# Nanobody contacts with a Campylobacter DUF4878 protein

Target, a DUF4878 domain-containing protein from Campylobacter: MKFTRLLLIAILTFFITCGQESAEDVALNAIKALISGNDKKLSEYFALDEVTKSQGEQSAIKSKLKETSQELQEKIAKNGGLKDILVLNSTDEDDGIVVEINMLFNNQNSEKSQVKLEKIDGRWAVSF

Starting nanobody (VHH): QVQLQESGGGLVQAGGSLRLSCAASAALSSFLYMGWYRQAPGKERAAAAAAAGGFSWNAADSVKGRFTISRDNAKNTVYLQMNSLKPEDTAVYYCAAELLSNPDVDYWGQGTQVTVSS

Modelled complex:
Amino acid sequence: MKFTRLLLIAILTFFITCGQESAEDVALNAIKALISGNDKKLSEYFALDEVTKSQGEQSAIKSKLKETSQELQEKIAKNGGLKDILVLNSTDEDDGIVVEINMLFNNQNSEKSQVKLEKIDGRWAVSF
Amino acid sequence: QVQLQESGGGLVQAGGSLRLSCAASAALSSFLYMGWYRQAPGKERAAAAAAAGGFSWNAADSVKGRFTISRDNAKNTVYLQMNSLKPEDTAVYYCAAELLSNPDVDYWGQGTQVTVSS
């Protein structure tokens, strides 16, 4: 009984710690959401529902992200498709983390991007 | 009424680096989008690098990761770090922005000349 309770507590603590996406994983998934144009994923990784901005400002952000998604998709298509997405490095800053990502295309061209992340309500998100 | 003021342009040899600055008259958190554009002699103005909130990228294929946008929120300033400069990077560089409150209106700086000698 006591041994089983200690094991359950350790498992729960482990899942809580391991359940948080790292800043690097959030940055990768935010870019994947831009590439796919998935509205639900964009709202999730850019934390649009959790920002203090007005509904009009949230709508402007969503529209800009869709525009950015289309530009990125066009660049990928122009370069023959996406081959890989890699984290190059991450750097701690006073108000978050900056993650540098490289998108490698099938024609061997590449695109470097930077993603600035902040913690919002205990999770990493790309903030506005 | 937002004002953008570029600085940091000049003459640099190929392979060199420059950092451009864009001082804004408003908090950077009020911007939906900020970008650096350039106009080479005889060409149309085109995007070089851009940021939508915390996501930034090189918008021109010819820069291929040589340019990096960064910001200093305390100074209301956005930077363009330009590395491994080539003569083809010779242009007037402009800072541009869109506000969250009125995204249909573009604000532009006056431009700063960058000249890359071979």

Numbering is sequential along each chain, not by an antibody scheme. The site combines a helical surface (including target I31, L34, E57, A60, I61, K64 and T68), a strand (E111 to K116) and the terminal S127 and F128. The binder's CDR2 pairs with the strand, while CDR1 and CDR3 meet the helical surface.

All structures and binding changes here are computational predictions, and none is confirmed by measurement. Each trial modifies the baseline, the best design up to that point. Changes always name binder residues.

## CDR2 along the target strand

The first trial is S30R/N58D. S30, in CDR1, has no stable contact, while the backbone of N58, in CDR2, hydrogen bonds to target K75 and E111. Modelled against the target, the variant shows a loss in affinity. R30 finds no partner, and D58 keeps both bonds but brings its negative charge near E111. Repulsion in this arrangement may contribute, although the two changes are not separated.

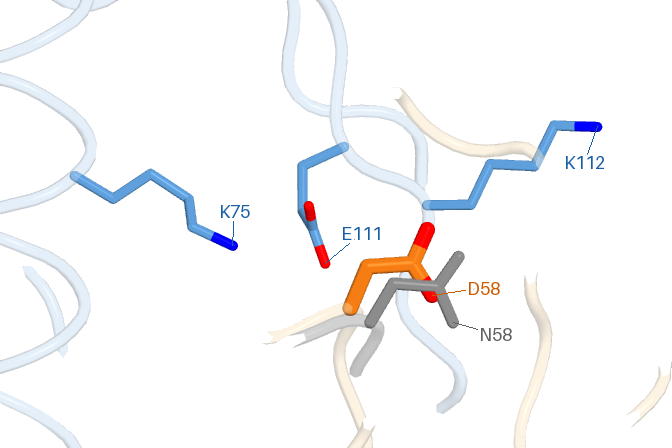
N58D beside target K75, E111 and K112, with the old side chain gray, the new one orange and target residues blue. Dashes in these pictures mark polar contacts in a single prediction; the discussion ignores those that don't recur across predictions.

S30R/F55Y/L100R touches all three CDRs. S30 lies free, F55 rests against target I31, L34, T68 and S113, and L100 lies against target K53, E57 and I61. This combination is predicted to hurt binding badly. No reliable pose emerges, so there are no contacts to explain the loss or assign it to one change.

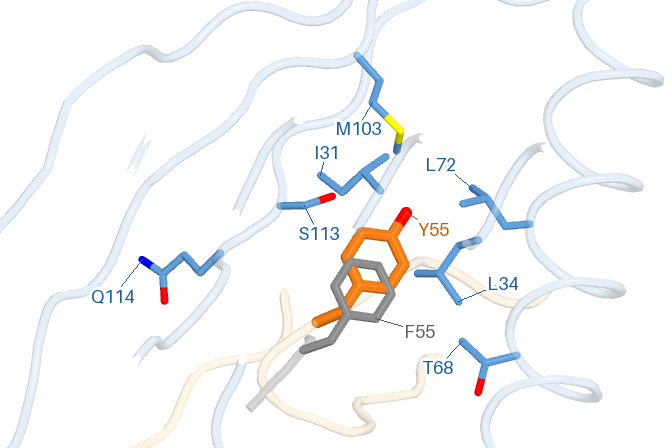
F55Y among target I31, L34, T68 and S113.

A52T/F55E/W57R alters CDR2 alone. A52 grazes target K64, T68 and F128, F55 covers the patch around I31 and L34, and W57 leans on T68. Versus the baseline, the variant is expected to bind far worse, and its placement is uncertain. Exchanging two aromatic rings for charges probably sacrifices nonpolar packing, and glutamate would be costly to desolvate beside I31 and L34.

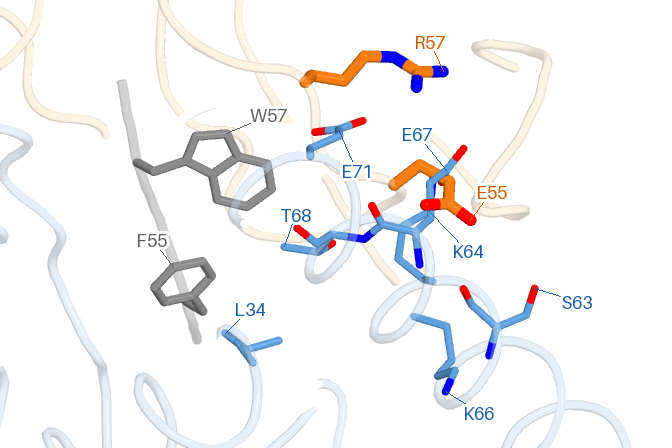
F55E and W57R, overlaid on the baseline pose, near target L34, K64, E67 and T68.

In G54L/E98D, the glycine being replaced forms backbone hydrogen bonds with the backbones of target K116 and S127, and E98, in CDR3, forms a salt bridge with K64. With these changes applied, predicted binding is greatly reduced, and no dependable complex results. Leucine may crowd the closely paired backbones, and the shorter aspartate may reach K64 less easily.

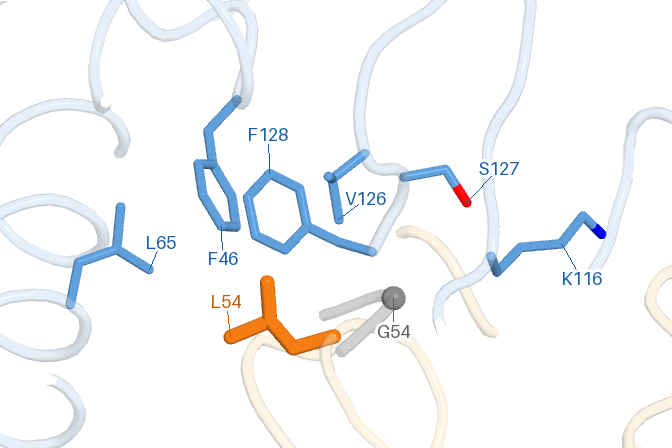
G54L near target F46, K116, S127 and F128.

F55Y/N58D changes the ring on the I31/L34 patch and the residue whose backbone bonds to target K75 and E111. The variant gives a computed gain in affinity and becomes the baseline. Y55 keeps the same four partners as phenylalanine, and D58 retains only the K75 bond. Tyrosine may suit a patch that mixes hydrocarbon with the polar T68 and S113, while D58 may now avoid E111. Both changes appeared earlier in losing variants, so context evidently matters.

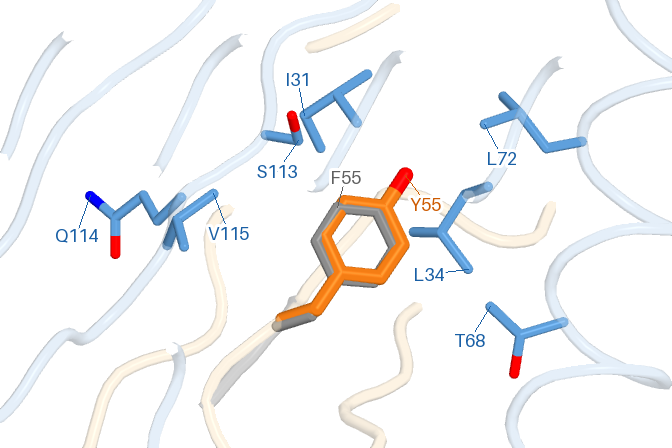
F55Y against target I31, L34, T68, S113 and V115.

Y55P/D58S/S101P replaces the ring on that patch, the aspartate bonded to target K75, and a CDR3 serine that only brushes E57. The prediction is that it hurts binding severely, leaving no trustworthy pose. Proline at 55 removes the aromatic surface and could distort the paired strand, though the other changes may share the cost.

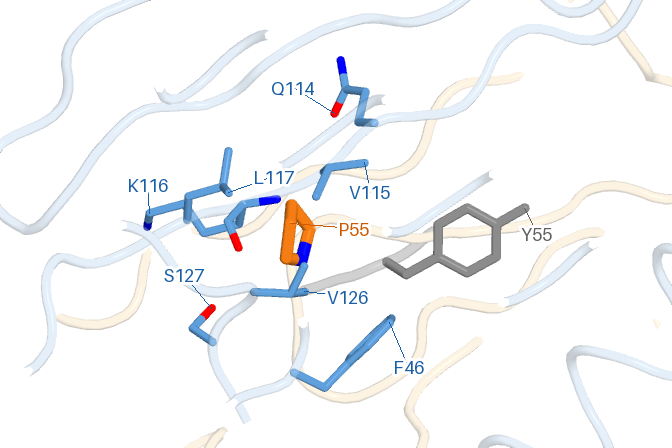
Y55P, overlaid on the baseline pose, near target F46, Q114, V115 and K116.

G54S/S56N acts on the strand pairing, where G54 bonds to the backbones of target K116 and S127, and S56 to that of Q114. Versus the baseline, it binds worse in the model. The pairing survives, S54 adds packing on K116 and hydrogen bonds to S127, and N56 packs against Q114. Binder A52 and Y55 also pick up target F128 and V115, respectively, while L100 loses target K53. The added contacts do not explain the decline; strain from replacing glycine is one possibility.

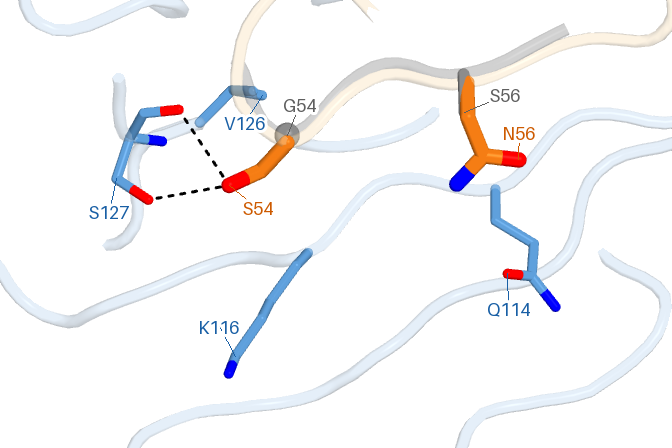
G54S and S56N beside target Q114, K116 and S127.

## The helical face and the nonpolar patch

L32Y/Y33F/G53P changes two CDR1 contacts and a CDR2 glycine. L32 nestles among target A60, I61, K64 and F128, Y33 lies against K64, and binder G53 lightly meets S127 and F128. With this set applied, binding is predicted to fall sharply, and the binder cannot be placed with confidence. Tyrosine may be too large for the leucine's niche, or proline may bend CDR2 just before the paired segment.

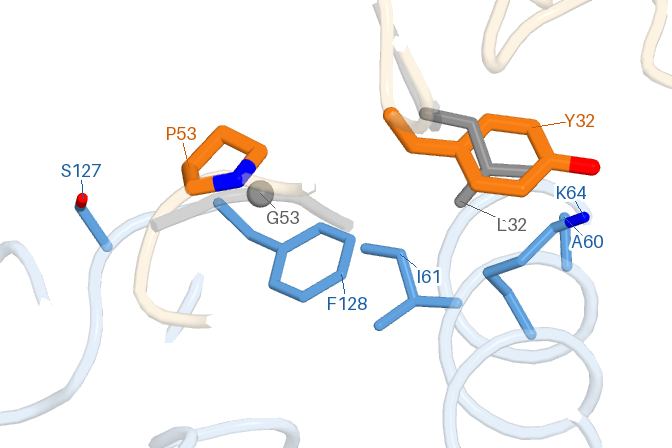
L32Y and G53P, overlaid on the baseline pose, near target A60, I61, K64, S127 and F128.

Y55F/L100I removes the hydroxyl from the ring on the I31/L34 patch and shifts the branch point of the side chain touching target K53, E57 and I61. The variant shows a modelled loss in affinity. Both positions keep their partners, but binder L32 loses target A60, and the D58 backbone regains its bond to E111. The result is consistent with a preference for tyrosine at 55, although isoleucine could equally be responsible.

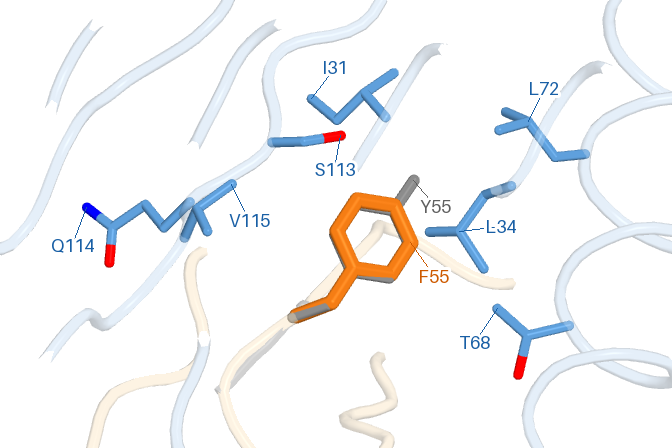
Y55F against target I31, L34, T68 and S113.

A52E/Y55R puts charges in place of the alanine skimming target K64, T68 and F128 and the tyrosine covering I31 and L34. The pair is expected to hurt binding greatly, and it yields no credible pose. As with glutamate earlier, a charge at 55 probably suits this largely nonpolar surface poorly. E52 may add a desolvation cost of its own.

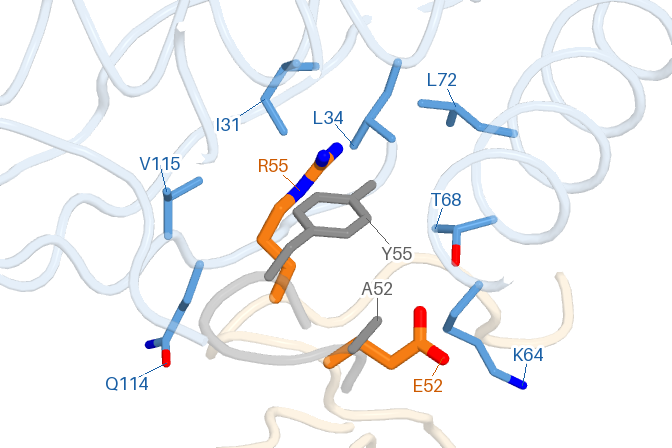
A52E and Y55R, overlaid on the baseline pose, near target I31, L34, K64 and T68.

A52G/G54S trims the same lightly contacting alanine and adds a side chain to the glycine paired with target K116 and S127. Versus the baseline, it is computed to bind far worse, with its position unresolved. S54 kept a pose when combined with N56, so the larger loss here may reflect added flexibility or lost packing at 52.

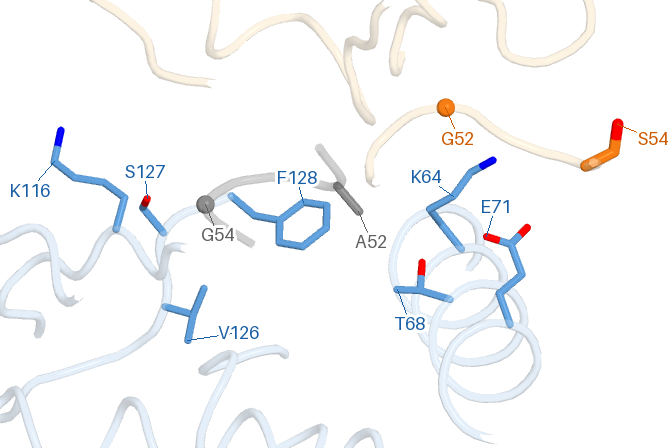
A52G and G54S, overlaid on the baseline pose, near target K64, K116, S127 and F128.

## The loop margins and the CDR2 backbone

L28I/N102S changes one residue in CDR1 and one in CDR3, neither in lasting contact with the target. With both applied, predicted binding is enhanced, and the variant becomes the baseline. The new residues also stay clear of the target, but binder P103 now packs against target A60. The benefit is probably indirect, perhaps through loop shape.

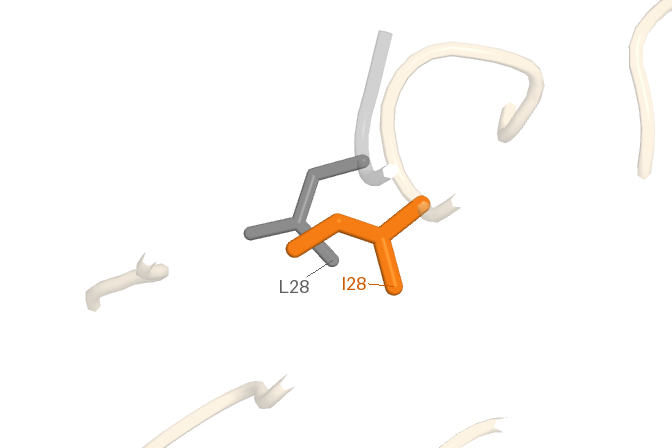
L28I, with no target residue close enough to be drawn.

G54N/D58Y alters both ends of the paired segment. G54 bonds to target K116 and S127, and the D58 backbone now bonds to K75 and to the backbone of K112. The variant shows a large predicted loss in affinity and has no convincing pose. A side chain at 54 may again disturb the pairing, and a bulky ring at 58 could compound the problem.

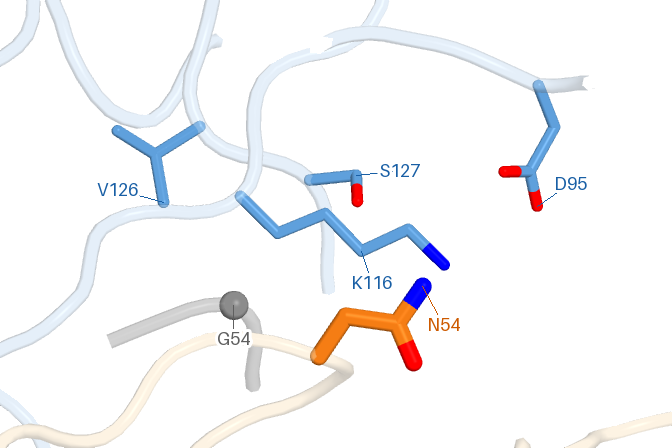
G54N, overlaid on the baseline pose, near target D95, K116, V126 and S127.

A52N/G54P/S56N replaces an alanine that now packs against target F128 and the two residues paired with K116, S127 and Q114. In the model, it hurts binding badly, and no pose can be trusted. Proline lacks the amide hydrogen used in strand pairing and restricts the backbone, making G54P a plausible but unisolated cause.

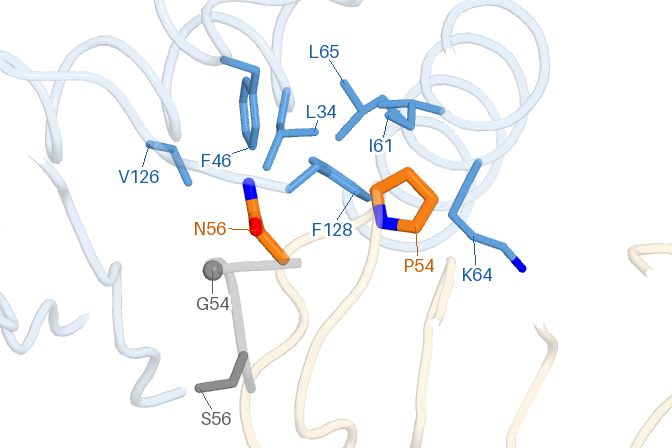
G54P and S56N, overlaid on the baseline pose, near target F46, I61, K64, V126 and F128.

S30R/A52V/L100R changes the uncontacted S30, the alanine against target F128, and the leucine now touching target K53 and I61. Versus the baseline, it is predicted to bind better, and all three changes are carried forward. R100 packs against E57 and I61 and forms a salt bridge with E57, V52 packs against K64, and R30 remains free. Binder Y55 gains target F46, while L32 loses F128.

Arginine plausibly suits 100 because its hydrocarbon stem can cover I61 while its tip pairs with E57. Yet S30R and L100R lost heavily alongside F55Y in the starting design, so any benefit appears to depend on the other changes now present.

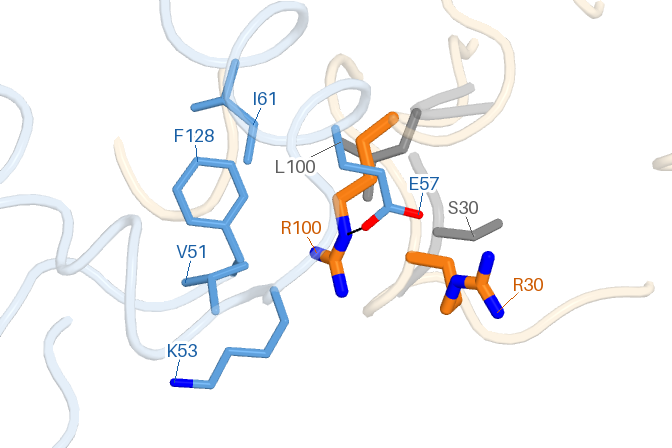
L100R and S30R, with target V51, K53, E57, I61 and F128.

S29G/S56P replaces a CDR1 serine that just reaches target F128 and the serine paired with the Q114 backbone. With these changes applied, binding is expected to be much reduced, and the pose is indeterminate. Proline at 56 would remove a backbone hydrogen bond donor facing the target strand, while glycine may loosen CDR1.

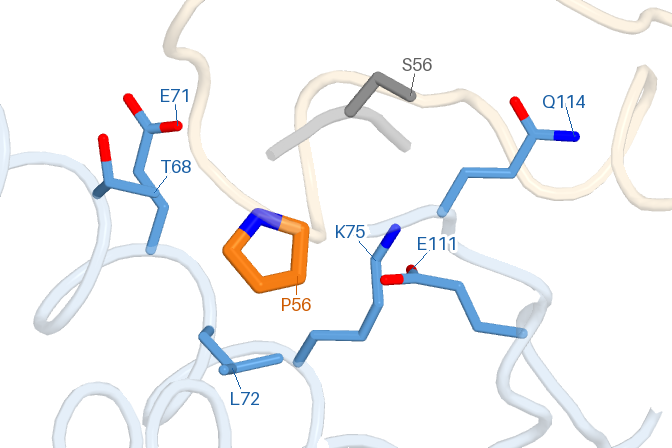
S56P, overlaid on the baseline pose, near target T68, K75, E111 and Q114.

## The assembled interface

The best design is L28I/S30R/A52V/F55Y/N58D/L100R/N102S, which is predicted to bind far better than the start, with a confidently modelled interface.

Final nanobody: QVQLQESGGGLVQAGGSLRLSCAASAAISRFLYMGWYRQAPGKERAAAAAAVGGYSWDAADSVKGRFTISRDNAKNTVYLQMNSLKPEDTAVYYCAAELRSSPDVDYWGQGTQVTVSS

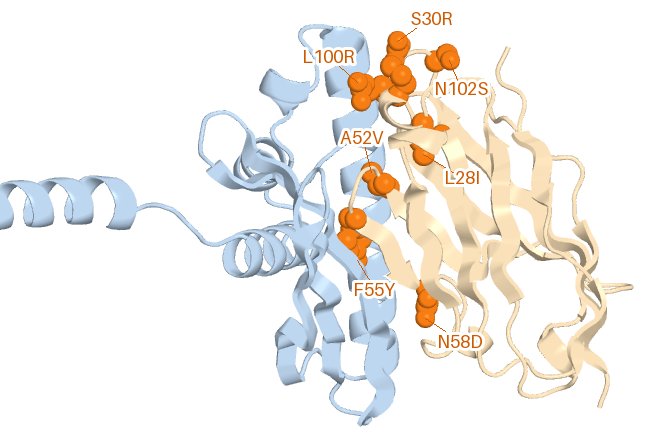
The final complex, with the target pale blue, the binder pale orange and side chains that differ from the start as orange spheres.

The predictions favor an intact CDR2 strand, with binder G54 paired to target K116 and S127, and S56 to Q114. They also favor an aromatic ring at 55, tyrosine in the best design, over target I31, L34, F46, T68 and S113, with W57 beside it on T68.

On the helical face, the favored design supplies nonpolar packing: binder L32 against target A60, I61 and K64, Y33 and the compact V52 against K64, and P103 against A60. Complementary charges complete the interface, pairing binder E98 with target K64, R100 with E57, and framework D61 with K78.

The predictions disfavor replacing G54, placing proline anywhere from 53 to 56, and putting a charge at 55. Because every trial combines changes, these preferences are inferences from patterns, and a change is best judged together with those that accompany it.